Substitutions in a minibinder against a PadR family transcription regulator

Target, a transcription regulator PadR N-terminal domain-containing protein: MVAPDEPRSGISQLRRGVLQFCVLAQLRDREKYAYELVRELCDAHGLVTSEGTIYPLLSRLRKDEWVSSFLRESEVGPARRYYTLTSAGRQALEKFTSDWAQFRTAVDKLLDNEEDHR

Starting minibinder, 85 residues: SPVERLVRKLVRKIREAARGGPEAALQTFADVAHEEFVELVAGKSRRERHRIAREILRELAKLFPEYIRVFAEIMNAFFEEYYGD

Co-folded model of the target and the binder:
Amino acid sequence: MVAPDEPRSGISQLRRGVLQFCVLAQLRDREKYAYELVRELCDAHGLVTSEGTIYPLLSRLRKDEWVSSFLRESEVGPARRYYTLTSAGRQALEKFTSDWAQFRTAVDKLLDNEEDHR
Amino acid sequence: SPVERLVRKLVRKIREAARGGPEAALQTFADVAHEEFVELVAGKSRRERHRIAREILRELAKLFPEYIRVFAEIMNAFFEEYYGD
């Protein structure tokens, strides 16, 4: 009878802050539609638990002009909305990747206190 | 009422977008919520925000039962992002 309780604090806020850049990373090599992004972020990485998470992120990323979208007619199914990385979005991803590497290293060092300073 | 007006706008826009496929309908819901639901519930209590959201979802379920699960997930994501709900 441990109540299901997770802090709504640090990891949730951190995930919200980084998830948009994970979306940008998934668009690095080609345009994708929203369900592809959900599957990759959920199935391959466990970063989201529901499809509903991706649509607000894409709305914000379009408003910030880091992604753009277009409707593509399909020969085999319904037309789909595809998302693609803009030049500004690619620049933002590159800067975040560098900043994240530095941030991650610093945080990991502080959280690993077994060998530090011995 | 402002809620009824938003529902009518959502129904109209989602129907139009659905001709471009289900993902377009879902994104349209998220876009309208991003622009209008947040403003509609500004300043209201958590209980009032969730009551309004349930009313909207109930009405949309009548016309778009195939999308309602994801509409609810989108709404929950907005609550978490904007209010920590």

The site centred on the target helix bearing Glu51, Gly52, Tyr55, Pro56 and Ser59, with several arginines nearby. The binder met it with helices 2 and 4. All structures and binding effects described here were computed, and none was measured. Each trial was compared with the reference, the best design up to that point, beginning with the starting sequence.

1. Binder Gln27 was changed to Phe and Phe78 to Arg. Gln27, in helix 2, had packed against target Tyr55 and Tyr83, hydrogen bonding to Tyr83 and the Tyr55 backbone, while Phe78, in helix 4, had rested on target Pro56. The pair was predicted to be strongly deleterious and was dropped. No reliable pose emerged. Lost hydrogen bonds or a charge in a nonpolar contact could have been responsible, but the effects were not separated.

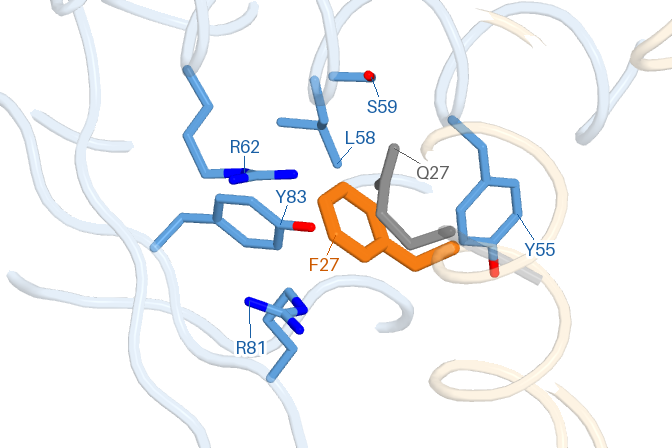
Binder Gln27 to Phe, with the old side chain gray, the new one orange, and target residues including Tyr55, Ser59 and Tyr83 blue. Dashes in these pictures mark polar contacts in a single prediction; the description keeps to bonds found in a majority of the models.

2. Binder Ile74, which lay in helix 4 against target Gly52, Tyr55 and Pro56, was changed to Phe. This was predicted to be very harmful, and Ile74 stayed. The variant could not be placed with confidence, perhaps because an aromatic ring needed more room than this close approach allowed.

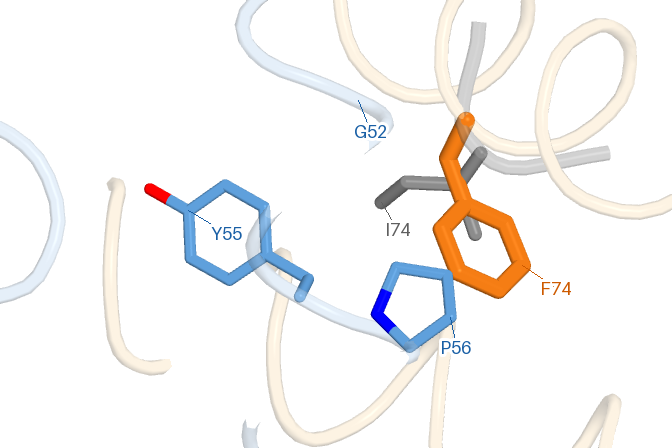
Binder Ile74 to Phe, overlaid on the earlier design's pose beside target Gly52, Tyr55 and Pro56.

3. Binder Glu23 to Gln altered a helix 2 residue that had touched target Tyr33, hydrogen bonded to the Tyr35 backbone and formed a salt bridge with Arg80. The substitution was predicted to be deleterious and was not kept. Its pose was uncertain. Since Gln is nearly the same size as Glu, the missing negative charge was the likely cause.

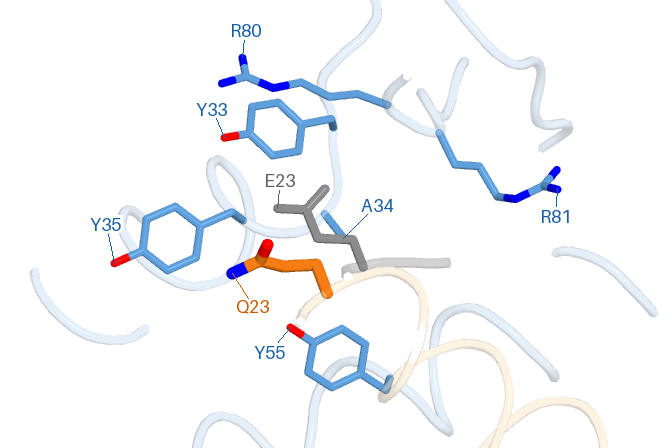
Binder Glu23 to Gln, with target Tyr33, Tyr35 and Arg80.

4. Binder Ala24, in helix 2 and without a steady target contact, was changed to Glu. Predicted to be strongly beneficial, this variant became the reference. Glu24 lay against target Arg81 and formed a salt bridge with it. The new charge pair apparently outweighed the packing lost between binder Glu23 and target Tyr33, and between binder Gln27 and target Tyr83.

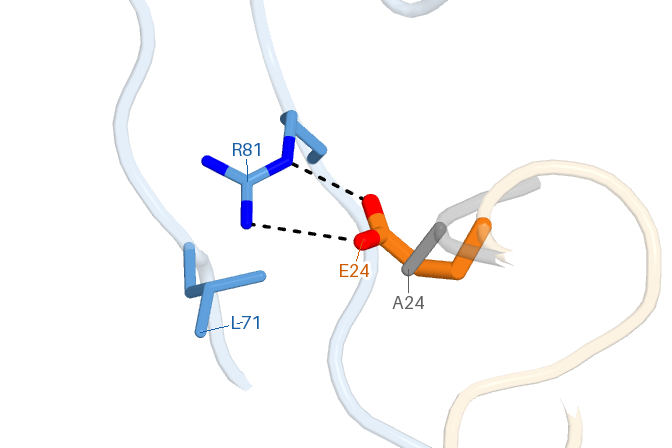
Binder Ala24 to Glu, with target Leu71 and Arg81.

5. Binder Glu80 to Arg replaced a helix 4 residue that had packed against target Arg16 in a salt bridge. The reversal was predicted to be harmful, so Glu80 remained. Arg80 brought its positive charge close to target Arg16, which suggested repulsion.

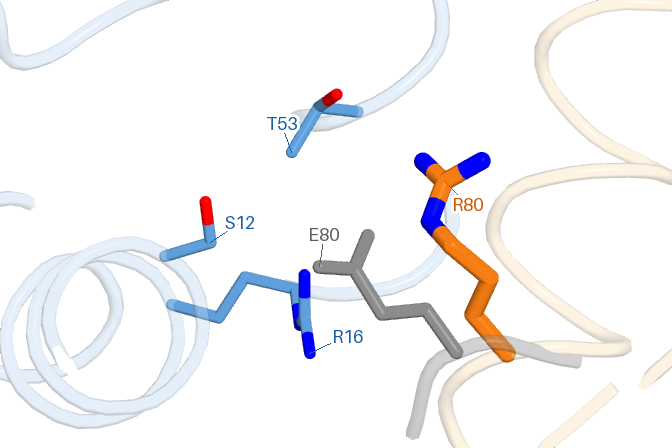
Binder Glu80 to Arg, with target Ser12, Arg16 and Thr53.

6. Binder Ala30 was changed to Ser and binder Tyr83 to Glu. Ala30, in helix 2, had sat on target Tyr55 and Pro56, whereas position 83, in helix 4, had no lasting contact. Together they were predicted to be neutral, and the reference stood. Ser30 hydrogen bonded to target Ser59 and the Tyr55 backbone, and Glu83 stayed unengaged. Binder Gln27 and His34 also gained contacts with target Ser59, but binder Glu80 parted from target Arg16, so gains and losses may have cancelled.

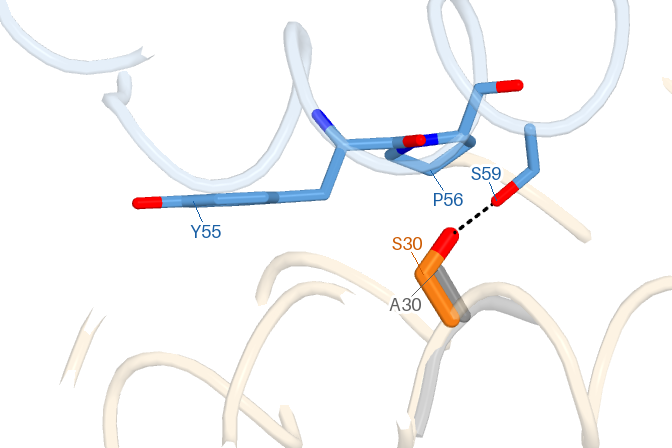
Binder Ala30 to Ser, with target Tyr55, Pro56 and Ser59.

7. Binder Glu81, the helix 4 salt bridge partner of target Arg60, was changed to Met. The substitution was predicted to be helpful and was carried forward. Met81 nestled against target Pro56, Leu57 and Arg60. A flexible nonpolar chain covering this patch was probably worth more than an ion pair competing with water.

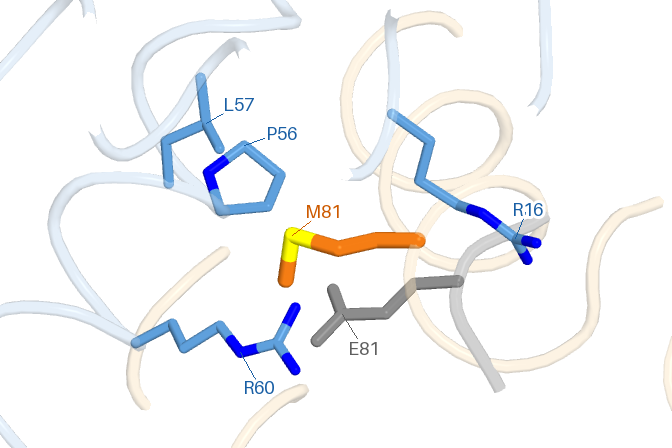
Binder Glu81 to Met, with target Pro56, Leu57 and Arg60.

8. Binder Gly20 was changed to Val and His34 to Ser. Gly20, in helix 1, had grazed target Pro78 and Ala79, and His34, in helix 2, had leaned on target Ser59, Arg60 and Lys63. The combination was predicted to be beneficial, and both entered the reference. Val20 only brushed target Leu71, Pro78 and Ala79, and Ser34 made faint contact with target Ser59 and Lys63. Binder Glu24 kept its salt bridge to target Arg81 but lost its packing there. These contacts did not explain the gain, and neither substitution could be credited alone.

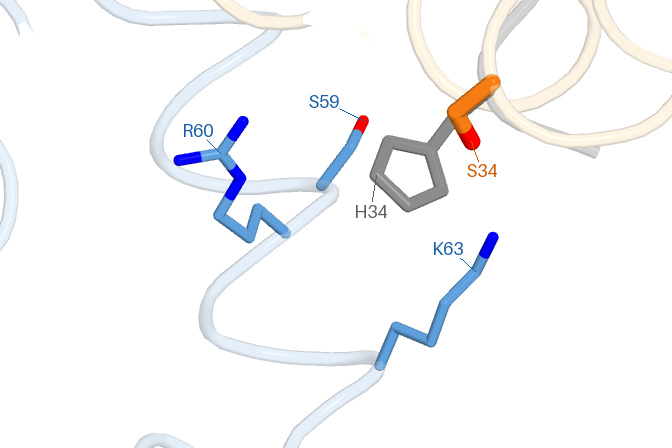
Binder His34 to Ser, with target Ser59, Arg60 and Lys63.

9. Binder Glu80 was changed to Tyr. In this reference Glu80 had packed against target Arg16 and hydrogen bonded to it through the binder backbone. The exchange was predicted to be harmless but was not adopted. Tyr80 preserved both contacts and added hydrogen bonds to the backbone of target Ser12 and Arg16, which perhaps merely replaced bonds to water.

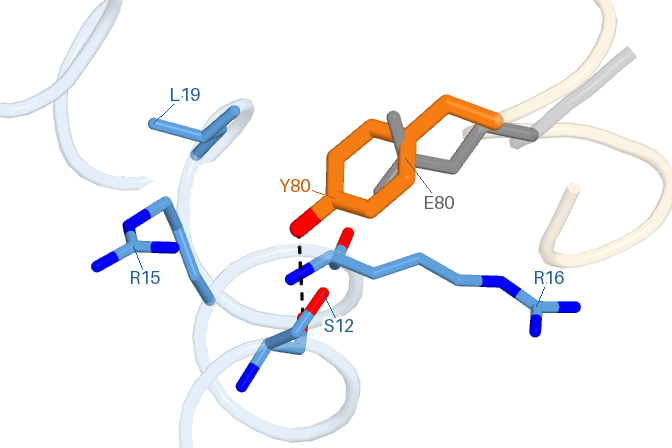
Binder Glu80 to Tyr, with target Ser12, Arg15, Arg16 and Leu19.

10. Binder Phe78, by now only skimming target Pro56, was changed to Ile. The effect was predicted to be neutral, and Phe78 was retained. Ile78 packed more fully against the proline, but either nonpolar side chain seemed adequate. Binder Asp31 also lost its backbone hydrogen bond to target Ser59, possibly offsetting any gain.

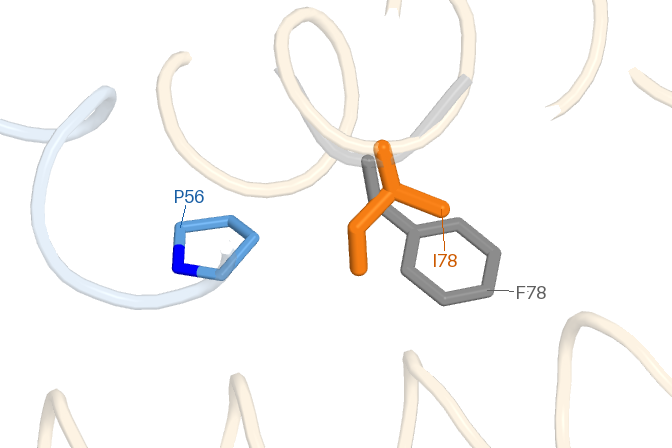
Binder Phe78 to Ile, with target Pro56.

11. Binder Arg69 to Leu replaced a helix 4 residue that had formed a salt bridge with target Glu51. This was predicted to be harmless, leaving the reference unchanged. Leu69 made no persistent target contact, so the bridge had probably contributed little.

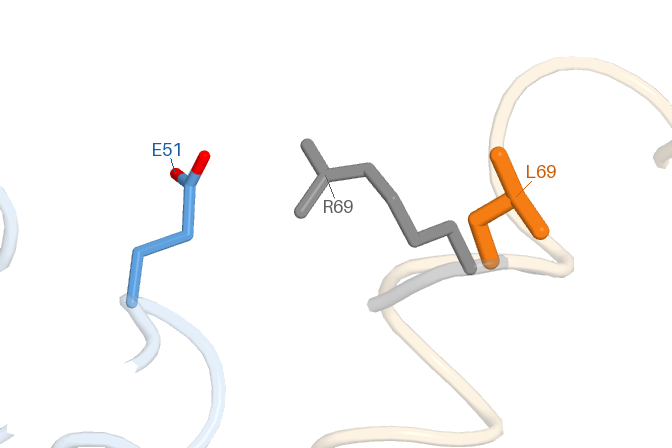
Binder Arg69 to Leu, with target Glu51.

12. Binder Glu24 was returned to Ala and Met81 to Glu. Glu24 had paired with target Arg81, and Met81 had covered target Pro56, Leu57 and Arg60. The double reversion was predicted to be strongly deleterious and was discarded. Ala24 made no steady contact, Glu81 regained its bridge to target Arg60, and binder Asp31 lost its backbone bond to target Ser59. A new salt bridge from binder Arg46 to target Asp5 evidently did not compensate. The result agreed with the separate effects in trials 4 and 7.

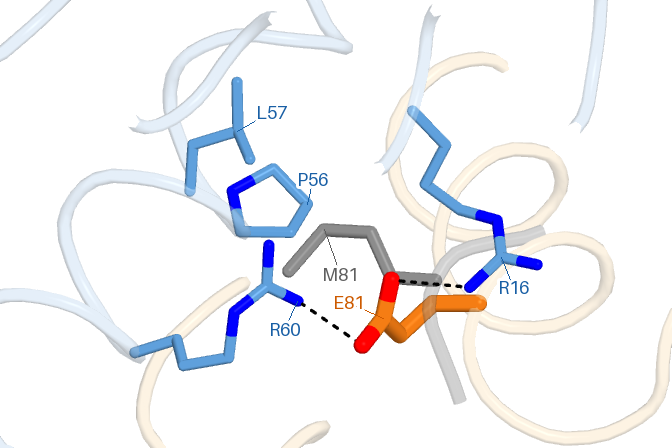
Binder Met81 to Glu, with target Pro56, Leu57 and Arg60.

13. Binder Glu80, still packed against target Arg16 and bonded to it through the backbone, was changed to Trp. The larger residue was predicted to be neutral and was not taken forward. Trp80 kept the backbone bond, spread over target Arg15, Arg16 and Leu19, and hydrogen bonded to target Ser12. With Glu, Tyr and Trp comparable, the penalty for Arg in trial 5 probably came from its charge and not its size.

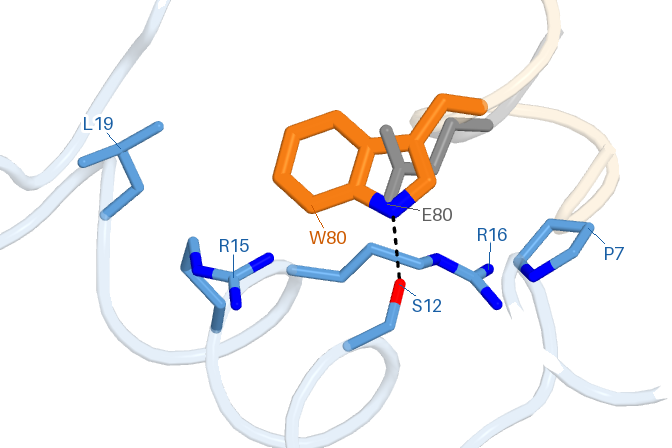
Binder Glu80 to Trp, with target Ser12, Arg15, Arg16 and Leu19.

14. Binder Asp31 was changed to Thr and Glu73 to Tyr. Asp31, in helix 2, had hydrogen bonded to target Ser59 through both backbone and side chain and formed a salt bridge with target Arg62. Glu73, in helix 4, had touched target Ser50 and bonded to the backbone of Glu51 and Gly52, despite the nearby charge of Glu51. The pair was predicted to be very harmful and was set aside. No dependable pose was obtained. Disruption of either polar network could have accounted for the loss.

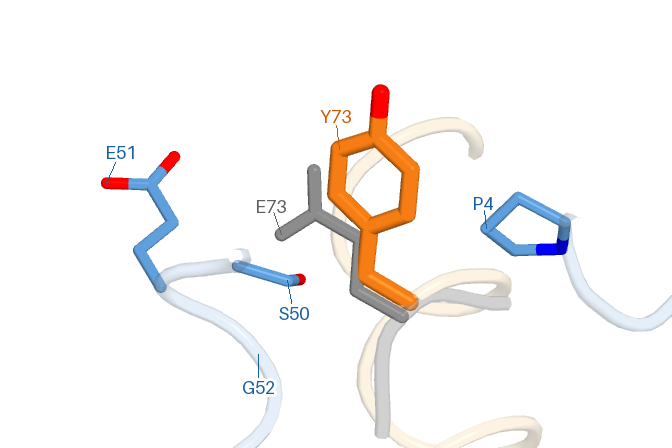
Binder Glu73 to Tyr, with target Ser50, Glu51 and Gly52.

15. Binder Gly21 to Val was combined with Asp31 to His. Gly21, in a loop, had lightly touched target Pro78, while Asp31 had held target Ser59 and Arg62. This variant was predicted to be strongly deleterious, and the reference stood. Val21 reached target Arg80, but His31 found no steady partner. Binder Glu23 and Glu73 lost their bonds to the backbone of target Tyr35 and Glu51, respectively, and Glu73 traded packing against target Ser50 for a hydrogen bond. Losing Asp31 was a plausible cause, although Val21 might also have strained the loop.

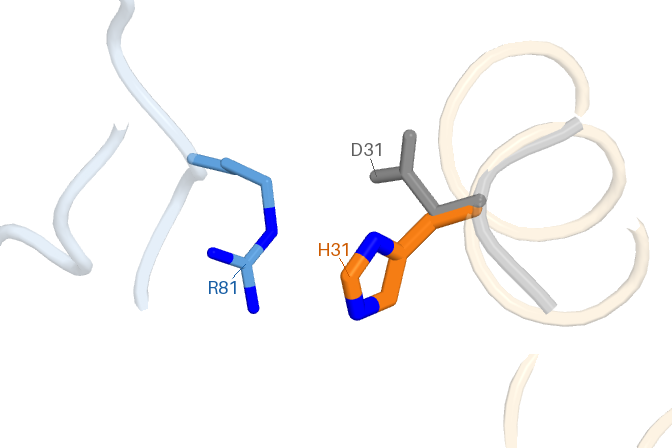
Binder Asp31 to His near target Arg81, with the old binder overlaid on the new pose.

16. Binder Glu73, which touched target Ser50 and bonded to the backbone of Glu51 and Gly52, was changed to Gln. The substitution was predicted to be neutral, and Glu73 stayed. Gln73 kept the Ser50 and Gly52 contacts. Relief of the repulsion from target Glu51 may have balanced the lost hydrogen bond.

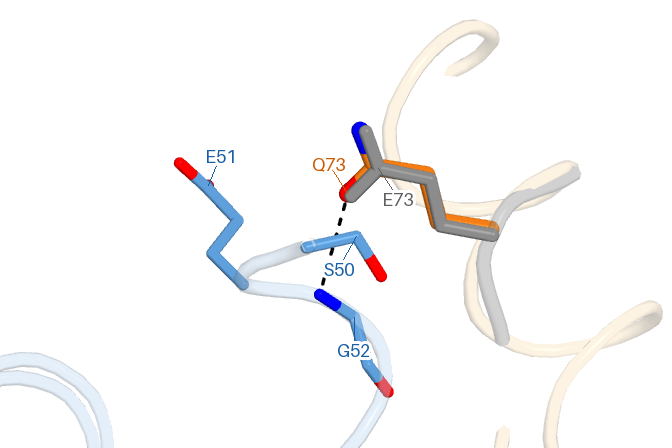
Binder Glu73 to Gln, with target Ser50, Glu51 and Gly52.

17. Binder Asp31, the partner of target Ser59 and Arg62, was changed to Trp. On its own this was predicted to be very harmful, and it was rejected. Trp31 lay against target Arg62 and Arg81, and the binder moved. Binder Glu24 left target Arg81 for Tyr33 and Arg80, binder Glu23 swapped its bond to target Tyr35 for packing, and binder Leu26 came off target Tyr55. Together with the Thr and His variants, this suggested that a short acidic residue here helped hold helix 2 in place.

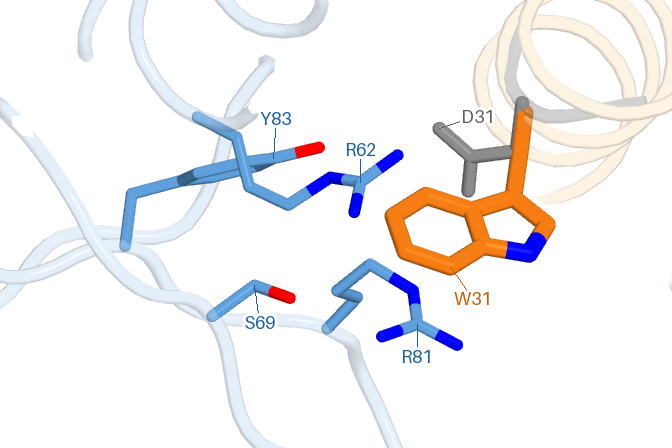
Binder Asp31 to Trp near target Arg62 and Arg81, with the old binder overlaid on the new pose.

The best design was that of trial 8, which carried Gly20 to Val, Ala24 to Glu, His34 to Ser and Glu81 to Met. It was predicted to be a large improvement on the start, and its interface was modelled with confidence.

Final sequence: SPVERLVRKLVRKIREAARVGPEEALQTFADVASEEFVELVAGKSRRERHRIAREILRELAKLFPEYIRVFAEIMNAFFEMYYGD

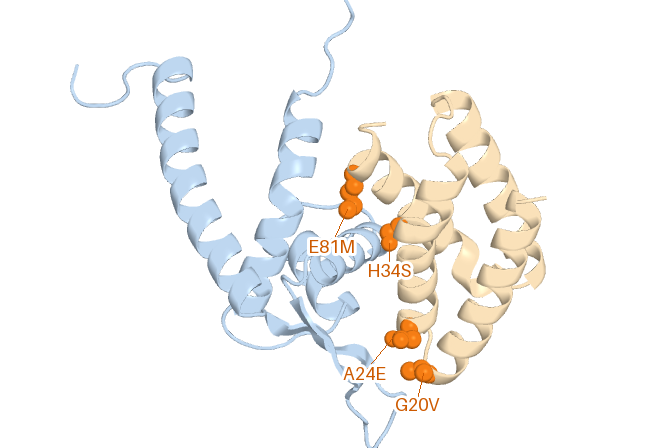
The whole final complex, with the target pale blue, the binder pale orange and the side chains that differ from the start as orange spheres.

Overall, the predictions favored a compact nonpolar centre, with binder Leu26, Ala30 and Ile74 covering target Tyr55 and Pro56, and Met81 extending that cover to Leu57 and Arg60. Ser was tolerated at binder position 30, in a paired trial, and Ile at 78. Along helix 2 they favored acidic residues: Glu23 at the target Tyr35 backbone, Glu24 opposite target Arg81, and Asp31 at target Ser59 and Arg62. Binder Gln27 supplied hydrogen bonds to target Tyr55, Ser59 and Tyr83, though it was never changed alone. Glu or Gln suited binder position 73, against the target backbone at Gly52.

The predictions disfavored large aromatic rings at binder positions 31 and 74, removal of the charge at 23, and a positive charge at 80. Extra contacts from position 80 and the salt bridge from 69 made little predicted difference. A nearby target arginine did not always call for an acid, since Glu was preferred at binder position 24 but Met at 81, where nonpolar surface lay within reach.